Designing a minibinder for an actinomycete acyl dehydratase

The site on this acyl dehydratase, from an Actinomycetes bacterium, mixes nonpolar side chains with charged and polar groups across helices, strands and loops. A binder has to cover the greasy parts while compensating the polar groups for any water it displaces.

The target sequence is: MSPDTSSFPAVTDTVTQAEIDVYAELSTDFNPLHVDPEAAAASEFGGIIAHGPIALHAFFRAATQWLGTEAAPAGSNIRITYRAPTRPGDRITCRLVEASETEPGHFEVSAECVNQDETVVVSIAATLVAA

We start from this 67-residue minibinder: QKKKTKKEIYKEFYKRVSWPANGLIKENPVEITIEYSGLSPELIAAVEASSGISFEEIKKRLKEELQ

A model of the two together, with the target as the first chain:
């Protein structure tokens, strides 16, 4: 069954420092802005910021549930635009802006991950191939 | 209050990562394009440092840490 935009699940993730620290180890990205509260507080950001990809977890969870697969299928193309930083304690909600089936099994999708202040932190434009 | 161990933190992180199991991405990986809009040069540099590793590689490393 082709997915319906109204059935896109509301997925919200709360970002924590513990998860940022895990991502730092996995990515080997230990930029002080992510892992050193004192350095981050002295920076233009005034505090810790998360690695960019952490905001995407909500989109991938929502898309997985929506499409009924555990993955963006092989052949999909995903364009990610980072628009604002994410901070420890932020609640990130992914929502679908638009989706259409352009040919059988191929979906054009526009989504946004938004924080508790209604700020878009990342936009996603994707061509998803349903398995 | 007891502090969580590294393994407990990895397990909690794993529960939140909802990207594909290895069997769903075979020899035809997802293509990802990264763009930035309205970000300071310092923020772009911070995001670029972590954007150089694929989601498949992150998933692989997470599985290794949980073994």
């Amino acid at each position: 069954m082709s997915p319906d935009t109204s059935s896109f699940p509301a997925v919200t993730d709360t970002v924590t420092q513990a998860e940022i620290d895990v991502y730092a180890e996995l990515s080997t990205d230990f930029n002080p802005l992510h892992v050193d509260p004192e350095a981050a507080a002295a920076s233009e950001f005034g505090g810790i910021i998360a690695h960019g990809p952490i905001a995407l977890h909500a989109f991938f969870r929502a898309a997985t549930q929506w499409l009924g697969t555990e993955a963006a299928p092989a052949g999909s193309n995903i364009r990610i635009t980072y628009r604002a930083p994410t901070r420890p304690g932020d609640r990130i909600t992914c929502r679908l802006v638009e989706a259409s089936e352009t040919e059988p099994g191929h979906f054009e999708v526009s989504a946004e991950c938004v924080n508790q202040d209604e700020t878009v932190v990342v936009s996603i434009a994707a061509t998803l191939v349903a398995a | 209050q007891k502090k969580k161990t590294k393994k407990e933190i990895y397990k909690e992180f794993y529960k939140r990562v909802s990207w594909p199991a290895n069997g769903l991405i075979k020899e035809n990986p997802v293509e990802i394009t990264i763009e930035y809009s309205g970000l300071s040069p310092e923020l772009i540099a911070a995001v670029e440092a972590s954007s150089g590793i694929s989601f498949e590689e992150i998933k692989k490393r997470l599985k290794e840490e949980l073994q």

Every structure and binding effect here is computed rather than measured. Each design makes substitutions in the running best, which at first is the starting binder.

1. We begin with L39F, and predicted binding is unchanged. A binder loop trades leucine for a larger aromatic side chain, but neither version can be placed reliably on the target, so we have no contacts to compare. We keep the starting binder.

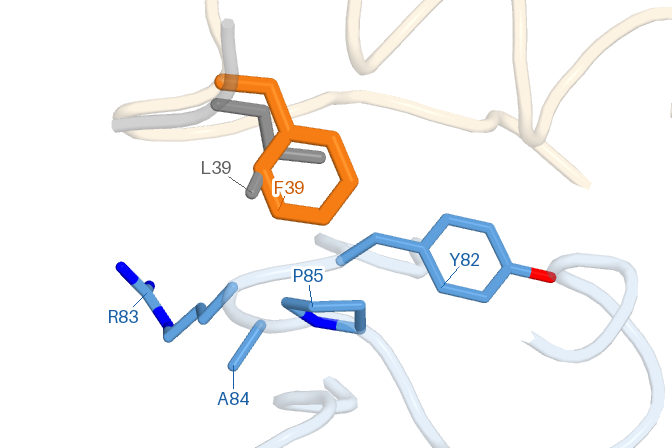
L39F with target Tyr82, Arg83, Ala84 and Pro85, showing the old side chain in gray, the new one in orange and target residues in blue. Here and below, any dashes link polar atoms that lie close in one sampled model; the text follows the consensus of the predictions, so the two can differ.

2. R16P with S18D is expected to hurt. Both sit in the binder's first helix, where proline removes a backbone hydrogen-bond donor and aspartate is also generally unfavorable. A weakened helix is plausible, though there is no dependable model of the complex to support it.

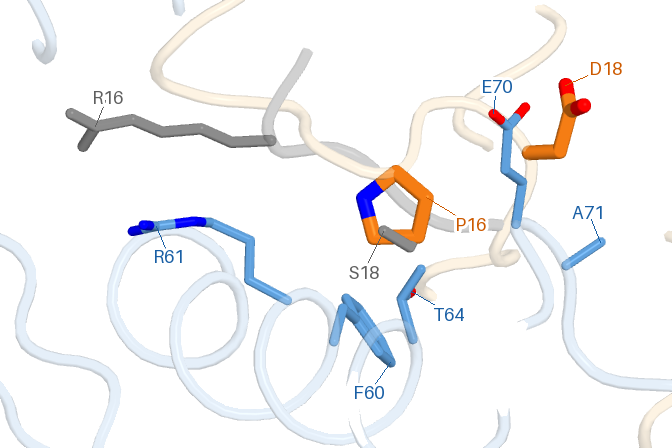
R16P and S18D with target Phe60, Arg61, Thr64, Glu70 and Ala71, the old binder overlaid on the new pose.

3. Combining I9F, T33W and F55L gives a poorer predicted binder. The first helix and the strand gain aromatic bulk, while the third helix loses some. The binder's placement is still uncertain, so contacts cannot explain the decline.

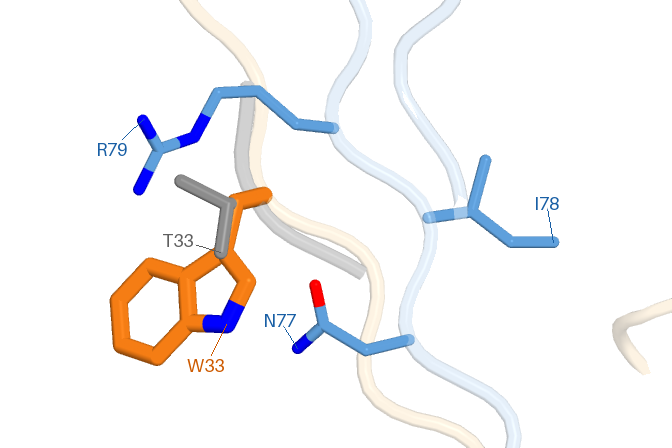
T33W with target Asn77, Ile78 and Arg79.

4. With E31K, predicted binding stays about the same. This strand residue now has a defined position, lying against target Asn77 and forming backbone hydrogen bonds with target Ser76 and Ile78. Such bonds do not require a lysine side chain, and the substitution is not carried forward.

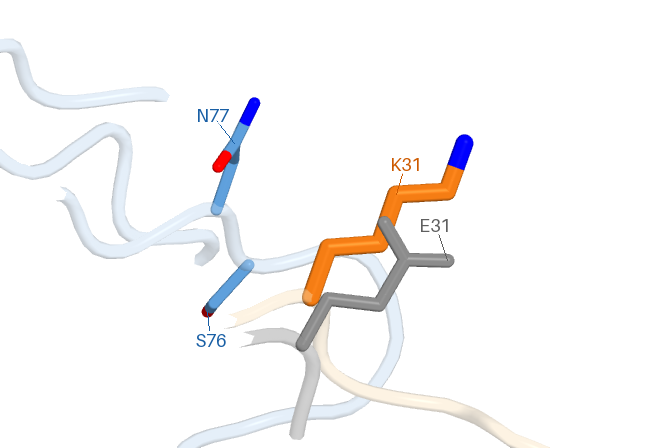
E31K with target Ser76 and Asn77.

5. Next come T33P, E42R and L62I, which together reduce predicted binding. They fall in the strand, second helix and third helix, respectively. Proline could spoil the strand's hydrogen bonding, but without a reliable complex we cannot single it out.

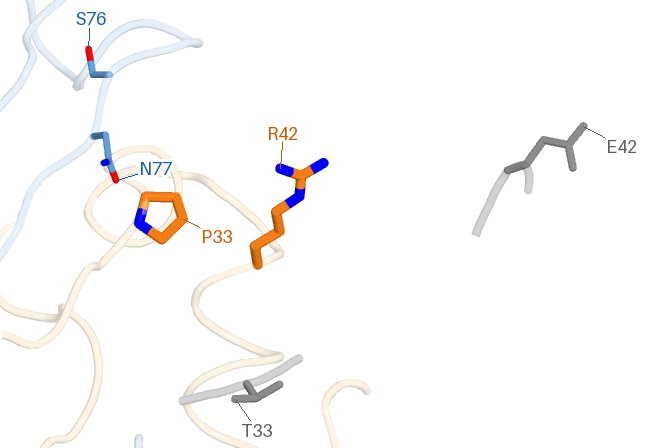
E42R and T33P with target Ser76 and Asn77, the old binder overlaid on the new pose.

6. P20A, S37E and S51F together improve predicted binding greatly, and the binder now takes up a well-defined position. In its first helix, Ala20 meets target Phe60. Its loop residue Glu37 pairs backbones with target Tyr82 and forms a salt bridge with target Arg83. From its second helix, Phe51 nestles against target Pro53, Leu56 and Tyr82. Relieving a helix of proline, pairing charges and burying nonpolar surface may all contribute. All three substitutions enter the running best.

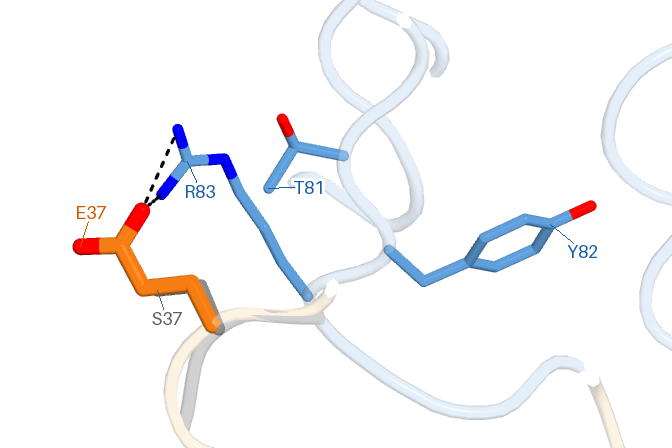
S37E with target Thr81, Tyr82 and Arg83.

7. V30L, I32A and F51L make a far poorer predicted binder. Beforehand, the binder's loop residue Val30 rests against target Ala72, Ser76 and Ile78, its strand residue Ile32 grazes target Ile78 and Ile80, and its Phe51 covers the patch around target Leu56. Afterward, no reliable placement remains. All the replacements are nonpolar, which suggests that shape and size matter somewhere in this set.

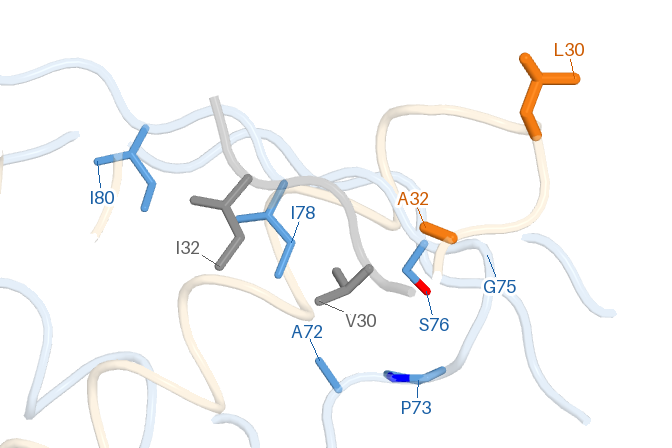
V30L and I32A overlaid on the earlier pose, with target residues including Ala72, Ser76, Ile78 and Ile80.

8. E65K, in the third helix, is expected to help. The glutamate has no lasting contact with the target, whereas the lysine brushes target Leu26. Elsewhere, binder Arg16 gains a salt bridge with target Asp13. So light a touch hardly explains the gain, though a positive charge may better suit the acidic target helix nearby. Lys65 joins the running best.

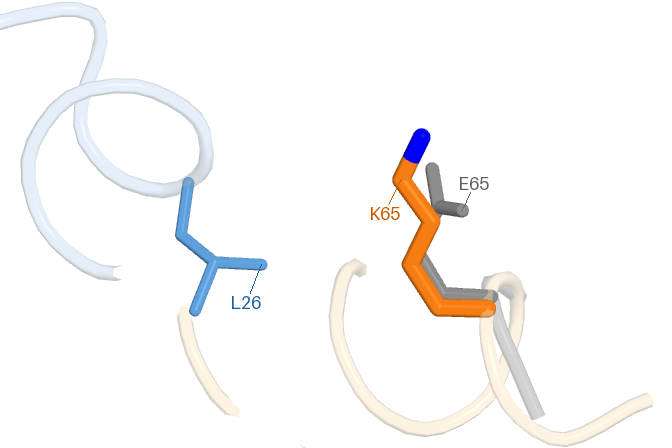
E65K with target Leu26.

9. Pairing Y10F with K65P reduces predicted binding sharply. In the first helix, binder Phe10 keeps the tyrosine's contact with target Val22 and adds target Leu26, which binder position 65 no longer reaches. Binder Glu35 gains a hydrogen bond to target Thr81. However, binder Lys4 and Phe13 lose their interactions with target Glu19, and binder Lys6 leaves target Val22. Either the missing hydroxyl or the helical proline might shift how the binder sits.

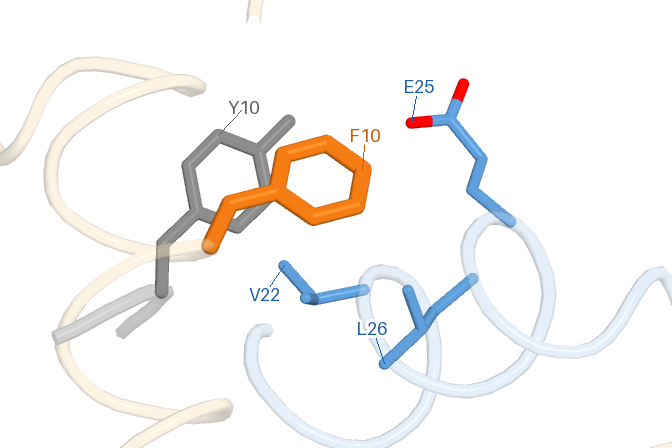
Y10F with target Val22, Glu25 and Leu26.

10. A20V with A49K yields a better predicted binder. Binder Val20 presents a larger nonpolar group to target Phe60. In the second helix, where alanine only skims target Asp29, binder Lys49 lies against it and forms a salt bridge. Binder Arg16 exchanges its bridge to target Asp13 for a hydrogen bond to target His57, binder Thr33 meets target Arg79, and binder Val47 leaves target Gly52. Either substitution could account for the gain, and we carry both forward.

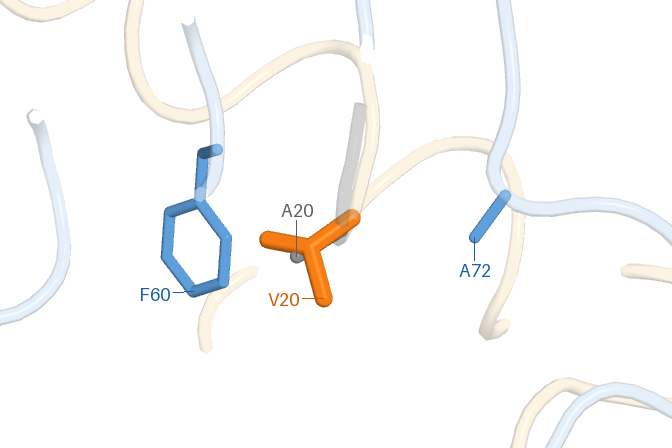
A20V with target Phe60 and Ala72.

11. F51I leaves predicted binding essentially unchanged. The isoleucine retains contact with target Pro53 but loses target Leu56 and Tyr82, while binder Phe55 picks up that leucine. This compensation may be why the ring is dispensable here. The running best keeps Phe51.

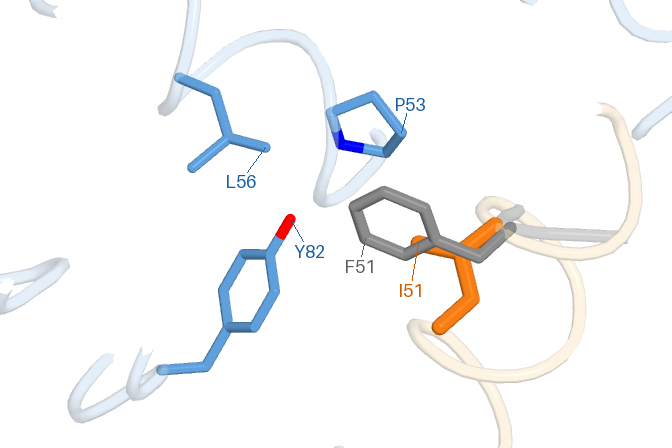
F51I with target Pro53, Leu56 and Tyr82.

12. I34P, E42R and F51S together are expected to hurt badly. In the running best, strand residue Ile34 contacts target Ile80 and Tyr82, while binder Glu42 lies against target Leu33 and Phe45, close to the like charge of target Glu44. Arginine might ease that repulsion, yet the new design cannot be placed with confidence. Proline in the strand and the loss of nonpolar bulk at binder position 51 are both plausible causes.

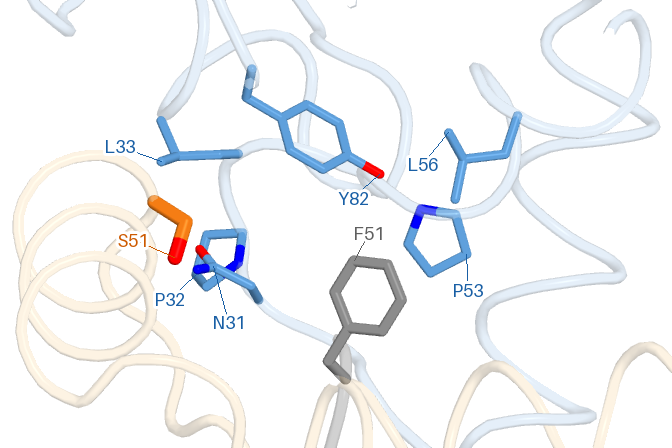
F51S overlaid on the earlier pose, with target residues including Leu33, Pro53, Leu56 and Tyr82.

13. With S50E and I53L, predicted binding falls steeply. Binder Ser50, in the second helix, hydrogen-bonds to target Asp29. Glutamate finds new hydrogen bonds to target His34 and the backbone of target Gly52, but it sets a negative charge beside that aspartate, whose salt bridge with binder Lys49 disappears. Binder loop position 53 touches target Ser27 either way, and binder Phe55 adds target Leu56. Charge repulsion is the likelier explanation, although it is not isolated.

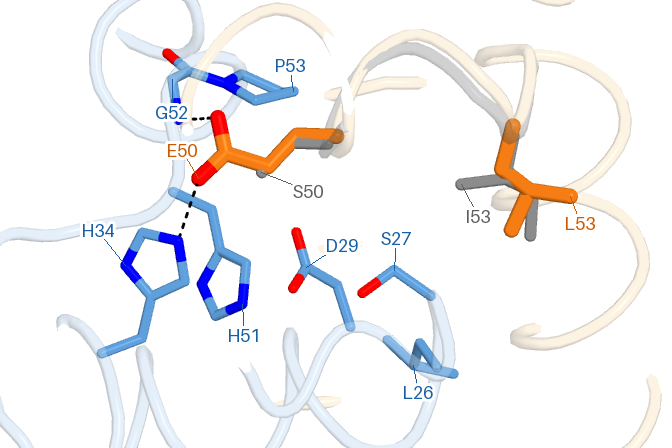
S50E and I53L with target residues including Ser27, Asp29, His34 and Gly52.

14. L43E makes no appreciable difference to predicted binding. In the second helix, glutamate contacts target Phe45 and Pro85 just as leucine does. Its methylene groups may supply the packing while its charge stays in water. We retain leucine.

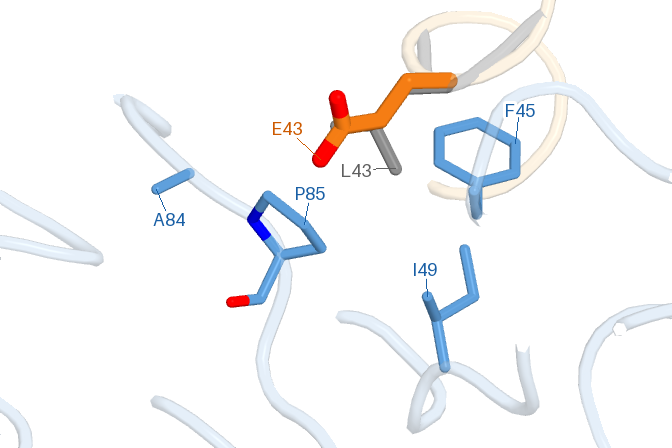
L43E with target Phe45, Ile49, Ala84 and Pro85.

15. S40E gives a comparable predicted binder. The loop serine's hydrogen bond to target Glu44 gives way to side-chain packing with like charges close together. The added contact, or screening by water, may offset the cost. Serine stays in the running best.

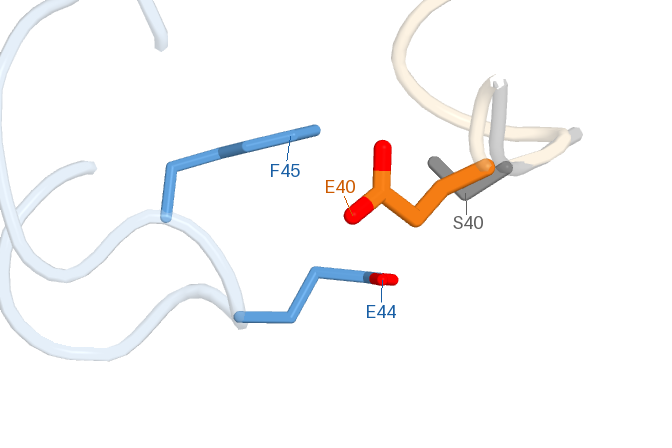
S40E with target Glu44 and Phe45.

16. V30Y with E37D reduces predicted binding greatly. Binder Tyr30 still meets target Ala72, Ser76 and Ile78, and binder Asp37 preserves the links to target Tyr82 and Arg83, so local contacts do not explain the drop. Farther off, binder Phe13 loses target Leu26, binder Lys26 loses target Ala74, binder Arg16 switches from target His57 back to Asp13, and binder Phe51 gains target Gly52. The bulkier ring or the shorter acid may be nudging the whole interface.

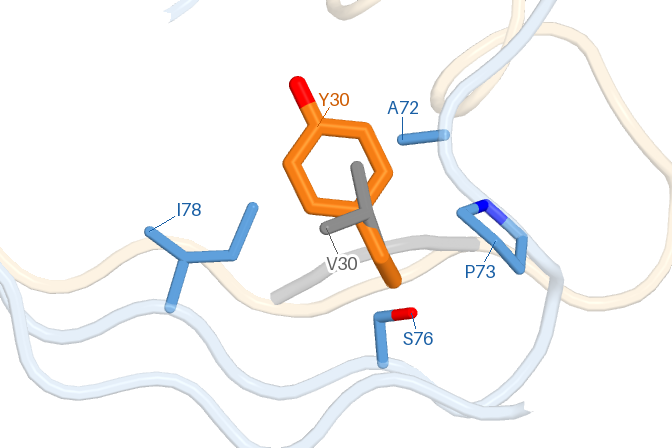
V30Y with target Ala72, Pro73, Ser76 and Ile78.

17. G23A and S50D produce a much poorer predicted binder. Like glutamate before it, binder Asp50 bonds to target His34 and Gly52 but replaces serine's hydrogen bonding to target Asp29 with a like charge. In the first helix, binder Ala23 keeps glycine's faint contact with target Ala72 but not Ala71. Nearby, binder Trp19 loses hydrogen bonds to target Thr69 and Ala71, along with its contact with target Ile78. Either disturbance could be responsible.

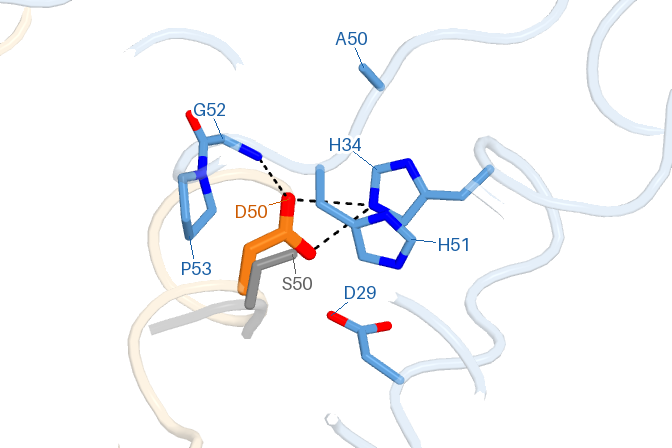
S50D with target residues including Asp29, His34, His51 and Gly52.

The best overall is design 10, a far better predicted binder than the start, with a confidently modelled interface. Its net substitutions are P20V, S37E, A49K, S51F and E65K.

Its sequence is: QKKKTKKEIYKEFYKRVSWVANGLIKENPVEITIEYEGLSPELIAAVEKSFGISFEEIKKRLKEKLQ

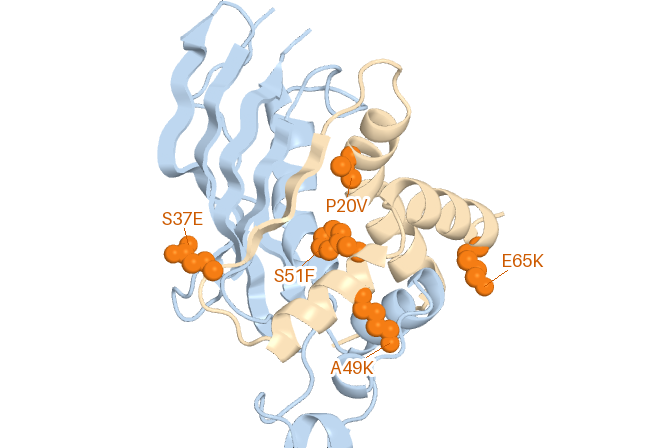
The final complex, with the target in pale blue, the binder in pale orange and side chains that differ from the start as orange spheres.

So what does this target want? The predictions favor a binder strand, running from position 31 into the loop at 37, whose backbone pairs with target Ser76 through Tyr82, with binder Glu35 and Glu37 meeting target Arg79 and Arg83. They also favor nonpolar cover from the helices: binder Phe13 against target Val22 and Leu26, binder Trp19 and Val20 against target Phe60, and phenylalanine or isoleucine at binder position 51 against target Pro53. Near target Asp29, the favored arrangement is lysine at binder position 49 and a small, neutral hydrogen-bonding serine at 50. At binder position 65, lysine is preferred to glutamate, the only gain traced to a single substitution.

Binder positions 40 and 43 tolerate glutamate. The predictions disfavor designs that put an acid at binder position 50, introduce proline into a helix or the strand, or enlarge binder Val30, though each of these cautions comes from substitutions made in combination.